The target is a bacterial C_GCAxxG_C_C family protein.

Target sequence: MSRSQNVIANFNNGLNCCQCVLLAFSEELGLDKKAAIKIALGFGGGMCHGEVCGAVTGAVMVLSLKYGNSILDDIESKEKVYEMVREFKEKFTEINDSIICRDLLGIDLIKKENRIMAREKGLFKKCPKFVEDSIDVLETML

Starting minibinder: NPPPIPEVLEAFSVEELQEELERLQNGEYDEEYNMYYSEESHRIGIEQLERAIDEKLYGKPPQ

Predicted complex (target, then binder):
């Protein structure tokens, strides 16, 4: 199954952007699928209100899993992860002009009526592309 | 050819998938929870669950 086909299928099963990005890498990085679903849940819709895009926060989690560790005083690991996050954000922004969900969709998602309008206008159909862009950028960095 | 079944569904038991299918068929979804969700994605999601359940119970279909 292609990465794009898997992303669309996950969205059709009700997964959000963050869950989709994290699931693309989580198992090979040692995080089981159910745990990935749970930890990424709250990041959908730009942390529920159009803030940082779930495709971006999902990528940050992937970078943390790949390059982070659980050693309490490992400054080198922390610095590596922060550098990778900055690089990811720059690359994603070069493609999409922003990392903020409301900028990416062109509508303020804090207001409920705007979220309803965004759905009615099909604006959330853009989300699979943002997820694919996130995965593509990650693949150049991992 | 039908779309591939989401790999994430492999992590769930038949019982868990059947419970989710029942919730979706009873209309237990909310557009506030599922930004991407539409009438079409709802239908496709149900089909994906049904296929995943069938594969777990009876194996992959031939051909």
């Amino acid at each position: 199954m292609s990465r794009s086909q898997n992303v669309i299928a996950n969205f059709n099963n009700g997964l959000n952007c963050c869950q989709c990005v994290l699931l693309a890498f989580s198992e090979e990085l040692g995080l089981d699928k159910k745990a990935a679903i749970k930890i990424a849940l709250g990041f959908g819709g730009g942390m529920c209100h159009g803030e940082v895009c779930g495709a971006v926060t999902g990528a940050v989690m992937v970078l943390s899993l790949k390059y982070g560790n659980s050693i309490l005083d490992d400054i080198e690991s922390k610095e590596k992860v922060y550098e990778m996050v900055r690089e990811f954000k720059e690359k994603f922004t070069e493609i999409n002009d922003s990392i903020i969900c409301r900028d990416l969709l062109g509508i303020d998602l804090i207001k409920k009526e705007n979220r309803i309008m965004a759905r009615e206008k099909g604006l959330f159909k853009k989300c699979p592309k943002f997820v694919e862009d996130s995965i593509d950028v990650l693949e150049t960095m991992l | 050819n039908p779309p591939p079944i989401p790999e994430v569904l492999e992590a769930f038991s038949v019982e868990e998938l059947q419970e989710e299918l029942e919730r979706l068929q009873n209309g237990e979804y909310d557009e506030e929870y599922n930004m991407y969700y539409s009438e079409e994605s709802h239908r496709i999601g149900i089909e994906q669950l049904e296929r995943a359940i069938d594969e777990k119970l009876y194996g992959k279909p031939p051909q």

All structures here are computed, so every effect on binding is a prediction rather than a measurement.

## Step 1: V8A+F12L+E32Q

In the starting binder, V8 in helix 1 rests against target L23 and I37. Loop residue F12 contacts target K34 and I37, and loop residue E32 forms a salt bridge with target K112.

The combination is predicted to impair binding, and the starting design remains the baseline. No reliable binding pose emerges. Shrinking two hydrophobic side chains may loosen the packing around target I37, but the removed charge could matter too.

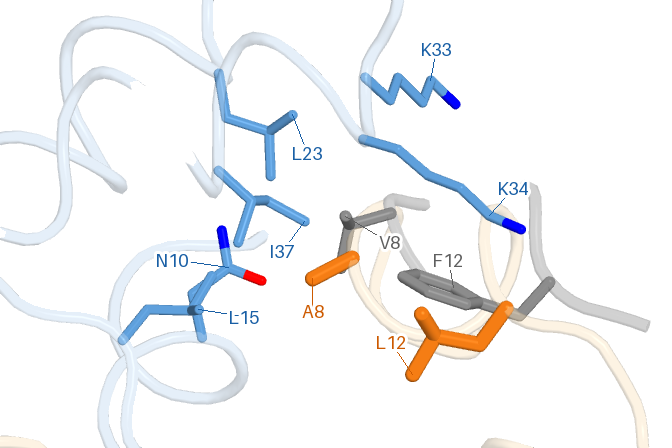
V8A+F12L near target L23, K33, K34 and I37, with old side chains gray, new ones orange and target residues blue. In every panel, a dashed line is a polar contact in that particular model; the discussion ignores those that don't recur across predictions.

## Step 2: I5V+E7P

Binder loop residue I5 only grazes target M1, while E7 in helix 1 makes a backbone hydrogen bond with target K33.

The modelled interaction gets stronger, and both replacements enter the baseline. V5 has no consistent partner, P7 lies against target N6, and binder M35 gains contact with target R115. Proline may help organize the start of the helix, although the effects of the two replacements cannot be separated.

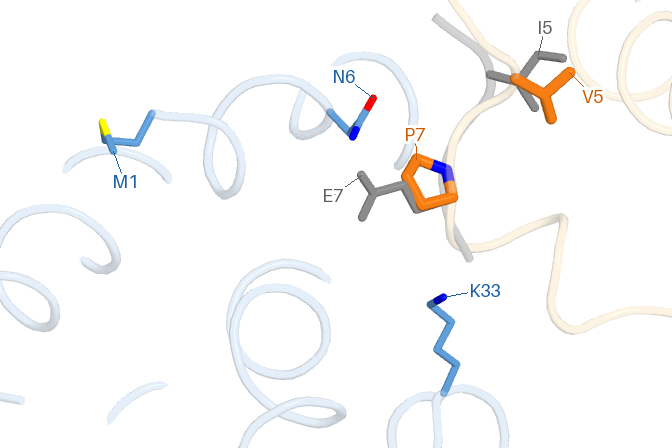
I5V+E7P with target M1, N6 and K33.

## Step 3: P6G

P6, in the loop leading into the binder's first helix, sits against target A9.

Glycine is computed to be unfavorable, so proline stays. G6 merely brushes target A9, N10 and N13, and binder Q48 loses its hydrogen bond to target N13. The proline ring probably supplies both a compact packing surface and backbone rigidity, and glycine offers neither.

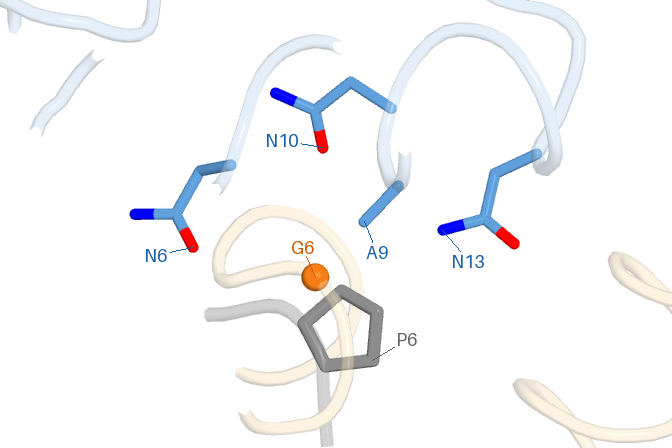
P6G beside target N6, A9, N10 and N13.

## Step 4: E31N

E31 lies in the loop between binder helices 2 and 3, where it makes a backbone hydrogen bond with target R119.

This replacement is predicted to be beneficial and is carried forward. N31 keeps that bond, binder D30 gains a salt bridge to target R119, and binder Y36 gains a backbone hydrogen bond with target K125. The benefit seems indirect: a shorter, neutral side chain may let the loop present its other residues better.

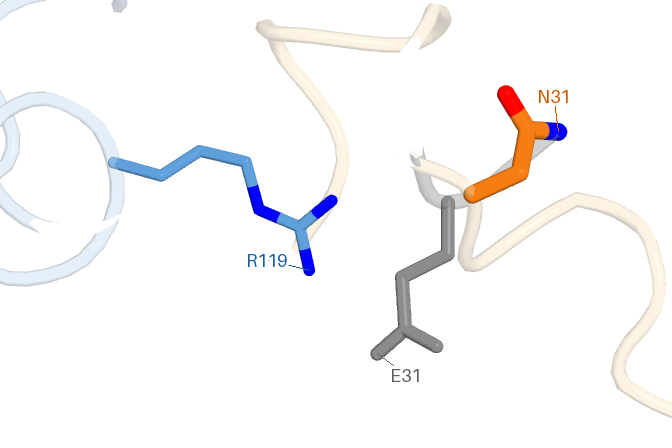
E31N next to target R119.

## Step 5: E16F+I44V

E16 in binder helix 2 forms a salt bridge with target K34, and I44 in helix 3 leans on target N12.

The pair is predicted to be strongly deleterious and is discarded. The binder can no longer be placed with confidence. Phenylalanine cannot form the salt bridge, and valine offers less packing surface than isoleucine, so either could contribute.

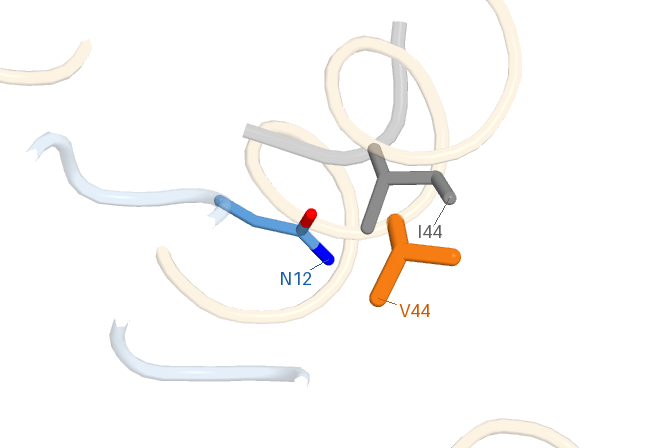
I44V with target N12.

## Step 6: P7S+Y29D+S41A

Binder P7 contacts target N6, loop residue Y29 scarcely reaches target N13, and S41 in helix 3 lies against target N12.

Together these replacements are predicted to improve binding, and all three join the baseline. S7 makes backbone hydrogen bonds with target N6 and K33, plus another hydrogen bond to N6. D29 has no stable contact, and A41 still meets target N12.

Elsewhere, binder E10 gains a salt bridge to target K33, Y36 reaches target F124, and binder G45 makes a backbone hydrogen bond with target N13, while binder L9 and E32 give up some contacts. Serine's hydroxyl and free backbone NH suit polar neighbors, but this step alone cannot assign the credit.

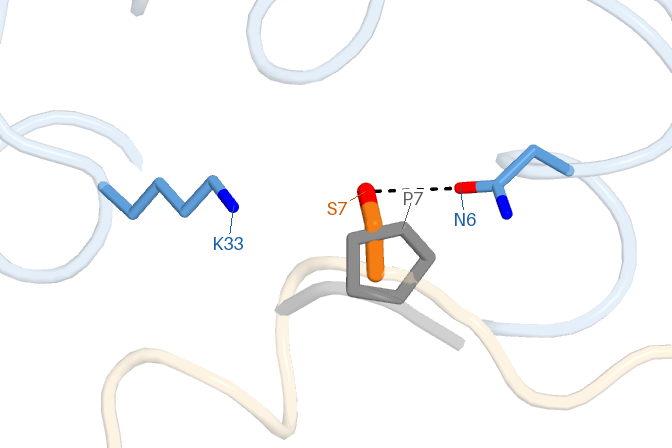
P7S near target N6 and K33.

## Step 7: I44E

The binder's I44, in helix 3, rests on target N12.

With glutamate, the modelled interaction gets weaker, and isoleucine is retained. E44 still touches target N12, but hydrogen bonds disappear between binder S7 and target N6 and between binder G45 and target N13. A charge may be costly at this packing site, since it must shed some water.

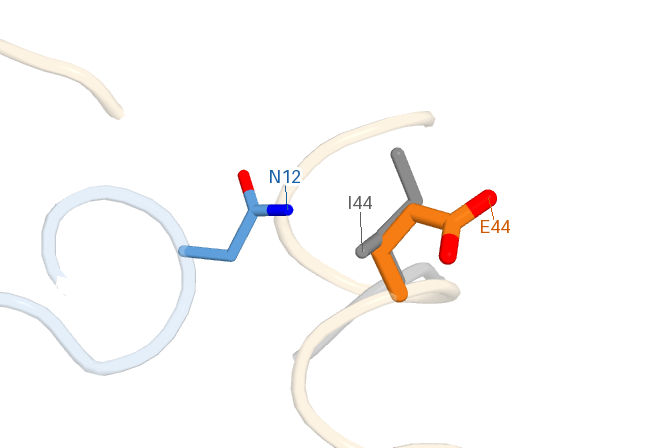
I44E alongside target N12.

## Step 8: E16D

Binder E16 pairs with target K34, and this replacement keeps the charge while shortening the side chain by one carbon.

It is computed to be highly unfavorable, leaving the baseline unchanged. D16 hardly contacts target K34, and binder S7, Y36 and G45 each lose a hydrogen bond. The salt bridge apparently needs glutamate's reach as well as its charge.

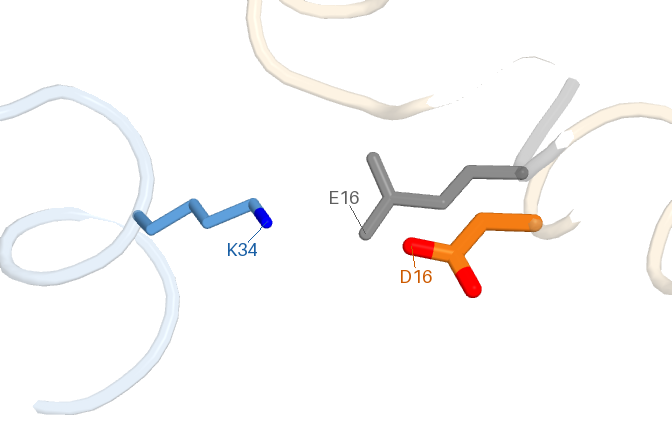
E16D with target K34.

## Step 9: E16F+A41G

In the baseline, E16 bridges to target K34, and A41 in helix 3 touches target N12.

Binding is predicted to be severely impaired, and neither replacement is kept. There is no dependable pose to inspect. Every variant lacking E16 has fared much worse, which points to the salt bridge, though glycine may also destabilize helix 3.

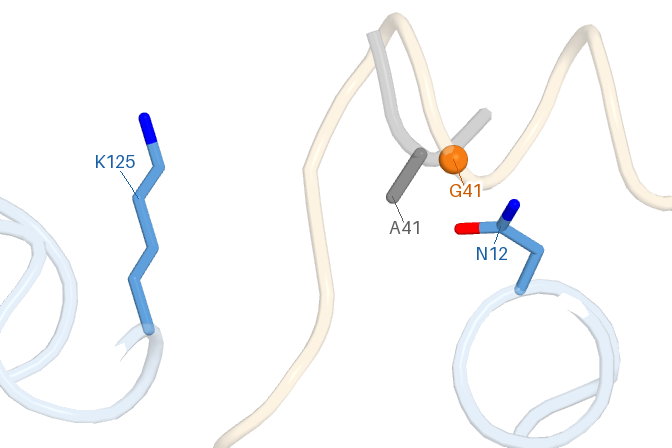
A41G near target N12 and K125.

## Step 10: S7P

Binder S7 hydrogen-bonds with target N6 and K33. This replacement restores the earlier proline while leaving D29 and A41 in place.

The reversal is predicted to be deleterious, so serine stays. P7 touches target N6 without those hydrogen bonds, and binder N34 loses a backbone hydrogen bond with target R119. Because only position 7 changes, this supports a contribution from serine in step 6, probably through hydrogen bonding.

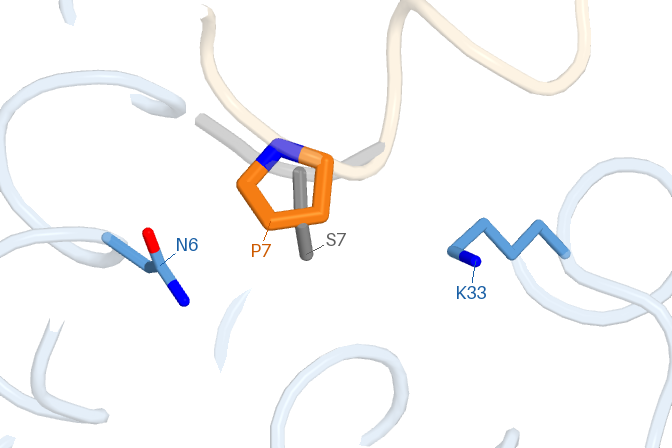
S7P beside target N6 and K33.

## Step 11: V5K+P6L

In the binder's opening loop, V5 lightly brushes target N6, and P6 rests on target A9.

The modelled interaction gets much weaker, and the baseline stands. K5 remains marginal, while L6 spreads across target N6, A9, N10 and N13. However, binder S7 loses its hydrogen bonds with target N6, and Y36 loses its bond with target K125. Leucine's bulk may displace neighboring contacts, although the lysine could share responsibility.

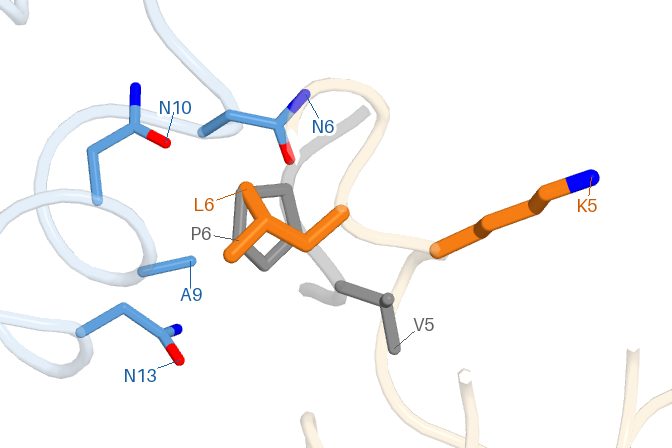
V5K+P6L with target N6, A9, N10 and N13.

## Step 12: Y36E

Binder loop residue Y36 nestles among target F11, F124, K125 and P128 and makes a backbone hydrogen bond with K125.

Glutamate is predicted to impair binding greatly and is not adopted. No trustworthy pose is found. This largely nonpolar patch probably needs a broad surface such as the aromatic ring, which a carboxylate cannot replace even with a lysine nearby.

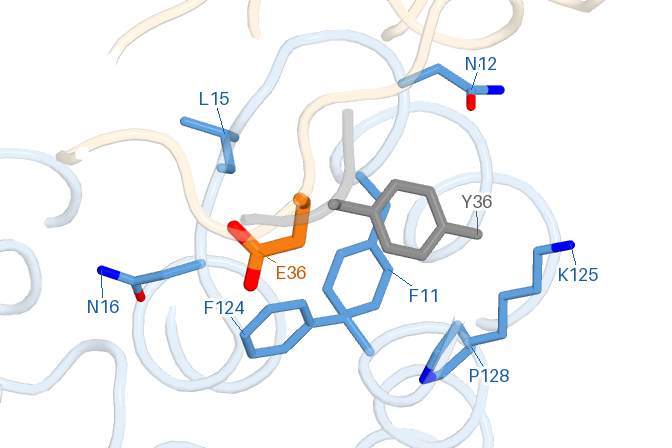
Y36E among target residues including F11, F124, K125 and P128.

## Step 13: P6E

Binder P6 contacts target A9, just ahead of helix 1.

This replacement is computed to be very unfavorable, and proline is kept. E6 forms a salt bridge with target K33 and a backbone hydrogen bond with target N6, but approaches the negative charge of target E27. Binder E10 loses its own bridge to target K33, and S7 its bonds with target N6. The new residue appears to take over existing partners while adding repulsion.

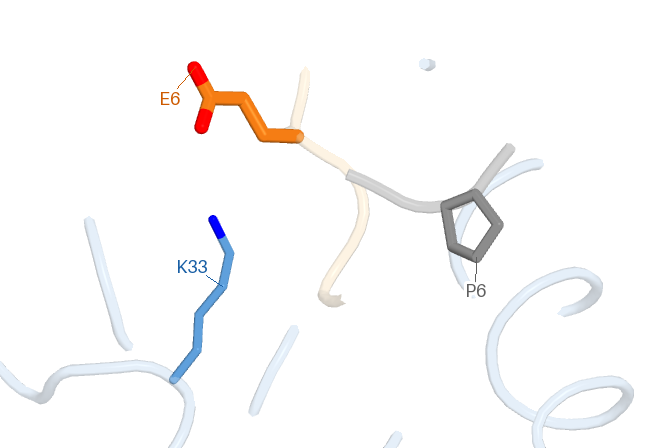
P6E near target K33, with the old binder superimposed on the new pose.

## Step 14: A11Q

The small A11 side chain in binder helix 1 lies against target K33.

Glutamine is predicted to be strongly deleterious, so alanine remains. Q11 contacts target K33 and K34 and makes a backbone hydrogen bond with K34. Binder S7 gains a different hydrogen bond to target K33 but loses its original ones. The larger residue may alter how helix 1 sits, outweighing the added contacts.

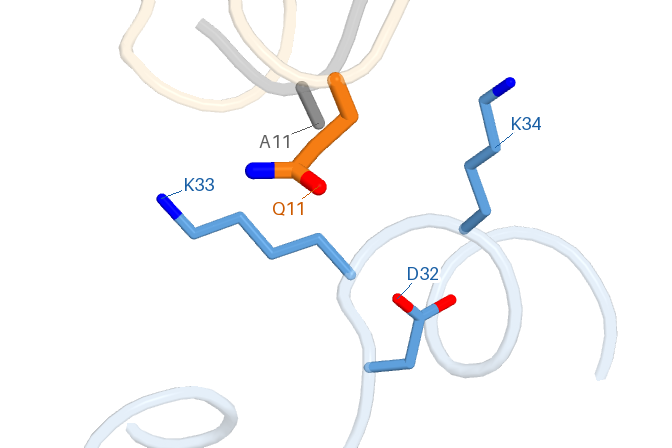
A11Q with target D32, K33 and K34.

## Step 15: M35P+S38T+Q48R

In the binder's central loop, M35 touches target G45 and F124, and S38 hydrogen-bonds to target K125. Q48 in helix 3 hydrogen-bonds to target N12, N13 and the backbone of A9.

The modelled interaction gets far weaker, and all three replacements are dropped. Without a reliable pose, the cause is uncertain. Proline could distort the loop, threonine could crowd it, and arginine may fit poorly where glutamine's amide sat.

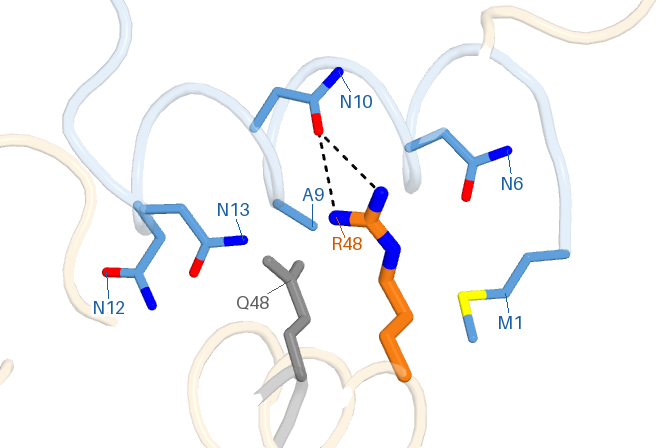
Q48R near target residues including A9, N12 and N13.

## Step 16: A11L+L24K+I44N

Binder A11 contacts target K33, L24 in helix 2 grazes target N13, and I44 rests on target N12.

The combination is computed to be unfavorable and is not retained. L11 contacts target K33 and K34, K24 hydrogen-bonds to the backbone of target N12, and N44 scarcely reaches that residue. The binder shifts, gaining contacts with target R3, V7 and E139 while P4 and P6 lose theirs with target M1 and A9. Bulk at position 11 may again disturb the fit, but the other replacements could also be responsible.

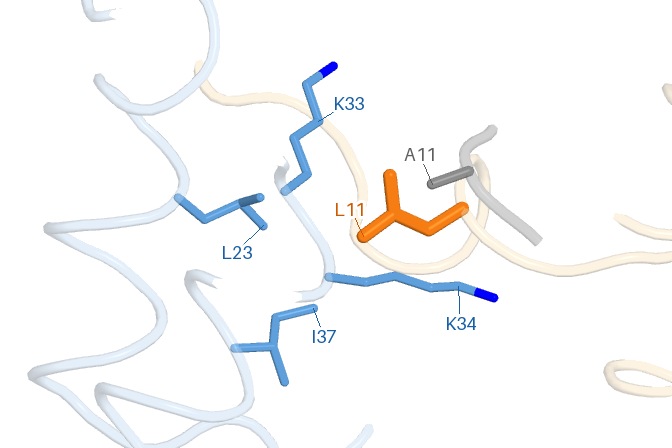
A11L beside target L23, K33, K34 and I37.

## What the predictions favor

The best design carries I5V+E7S+Y29D+E31N+S41A and is predicted to bind far better than the starting one.

Final sequence: NPPPVPSVLEAFSVEELQEELERLQNGEDDNEYNMYYSEEAHRIGIEQLERAIDEKLYGKPPQ

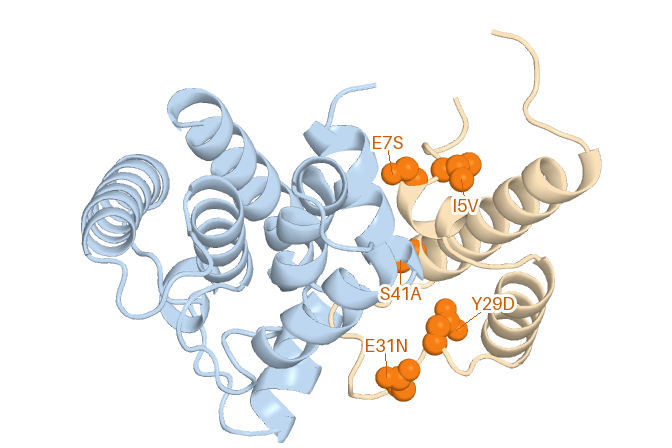
The final complex, with the target pale blue, the binder pale orange and side chains that differ from the start as orange spheres.

Around binder helix 1, the predictions favor a compact, rigid P6 against target A9, a hydrogen-bonding S7 beside target N6 and K33, and a small A11. Hydrophobic V8 and F12 cover target I37, though neither is tested alone. Binder E10 and E16 pair with target K33 and K34, and position 16 appears to need glutamate's full length.

In the central loop, they favor aromatic Y36 against target F11, F124 and P128, and neutral N31 next to the D30 that pairs with target R119. In helix 3, nonpolar A41 and I44 meet target N12, and Q48 hydrogen-bonds to target A9, N12 and N13. Of these three binder residues, only I44 is tested alone.

The predictions disfavor shortening or removing the acid at binder position 16, putting glutamate at 6, 36 or 44, and adding bulk at 6 or 11. They favor preserving the existing hydrogen bonds and salt bridges over adding local contacts at their expense.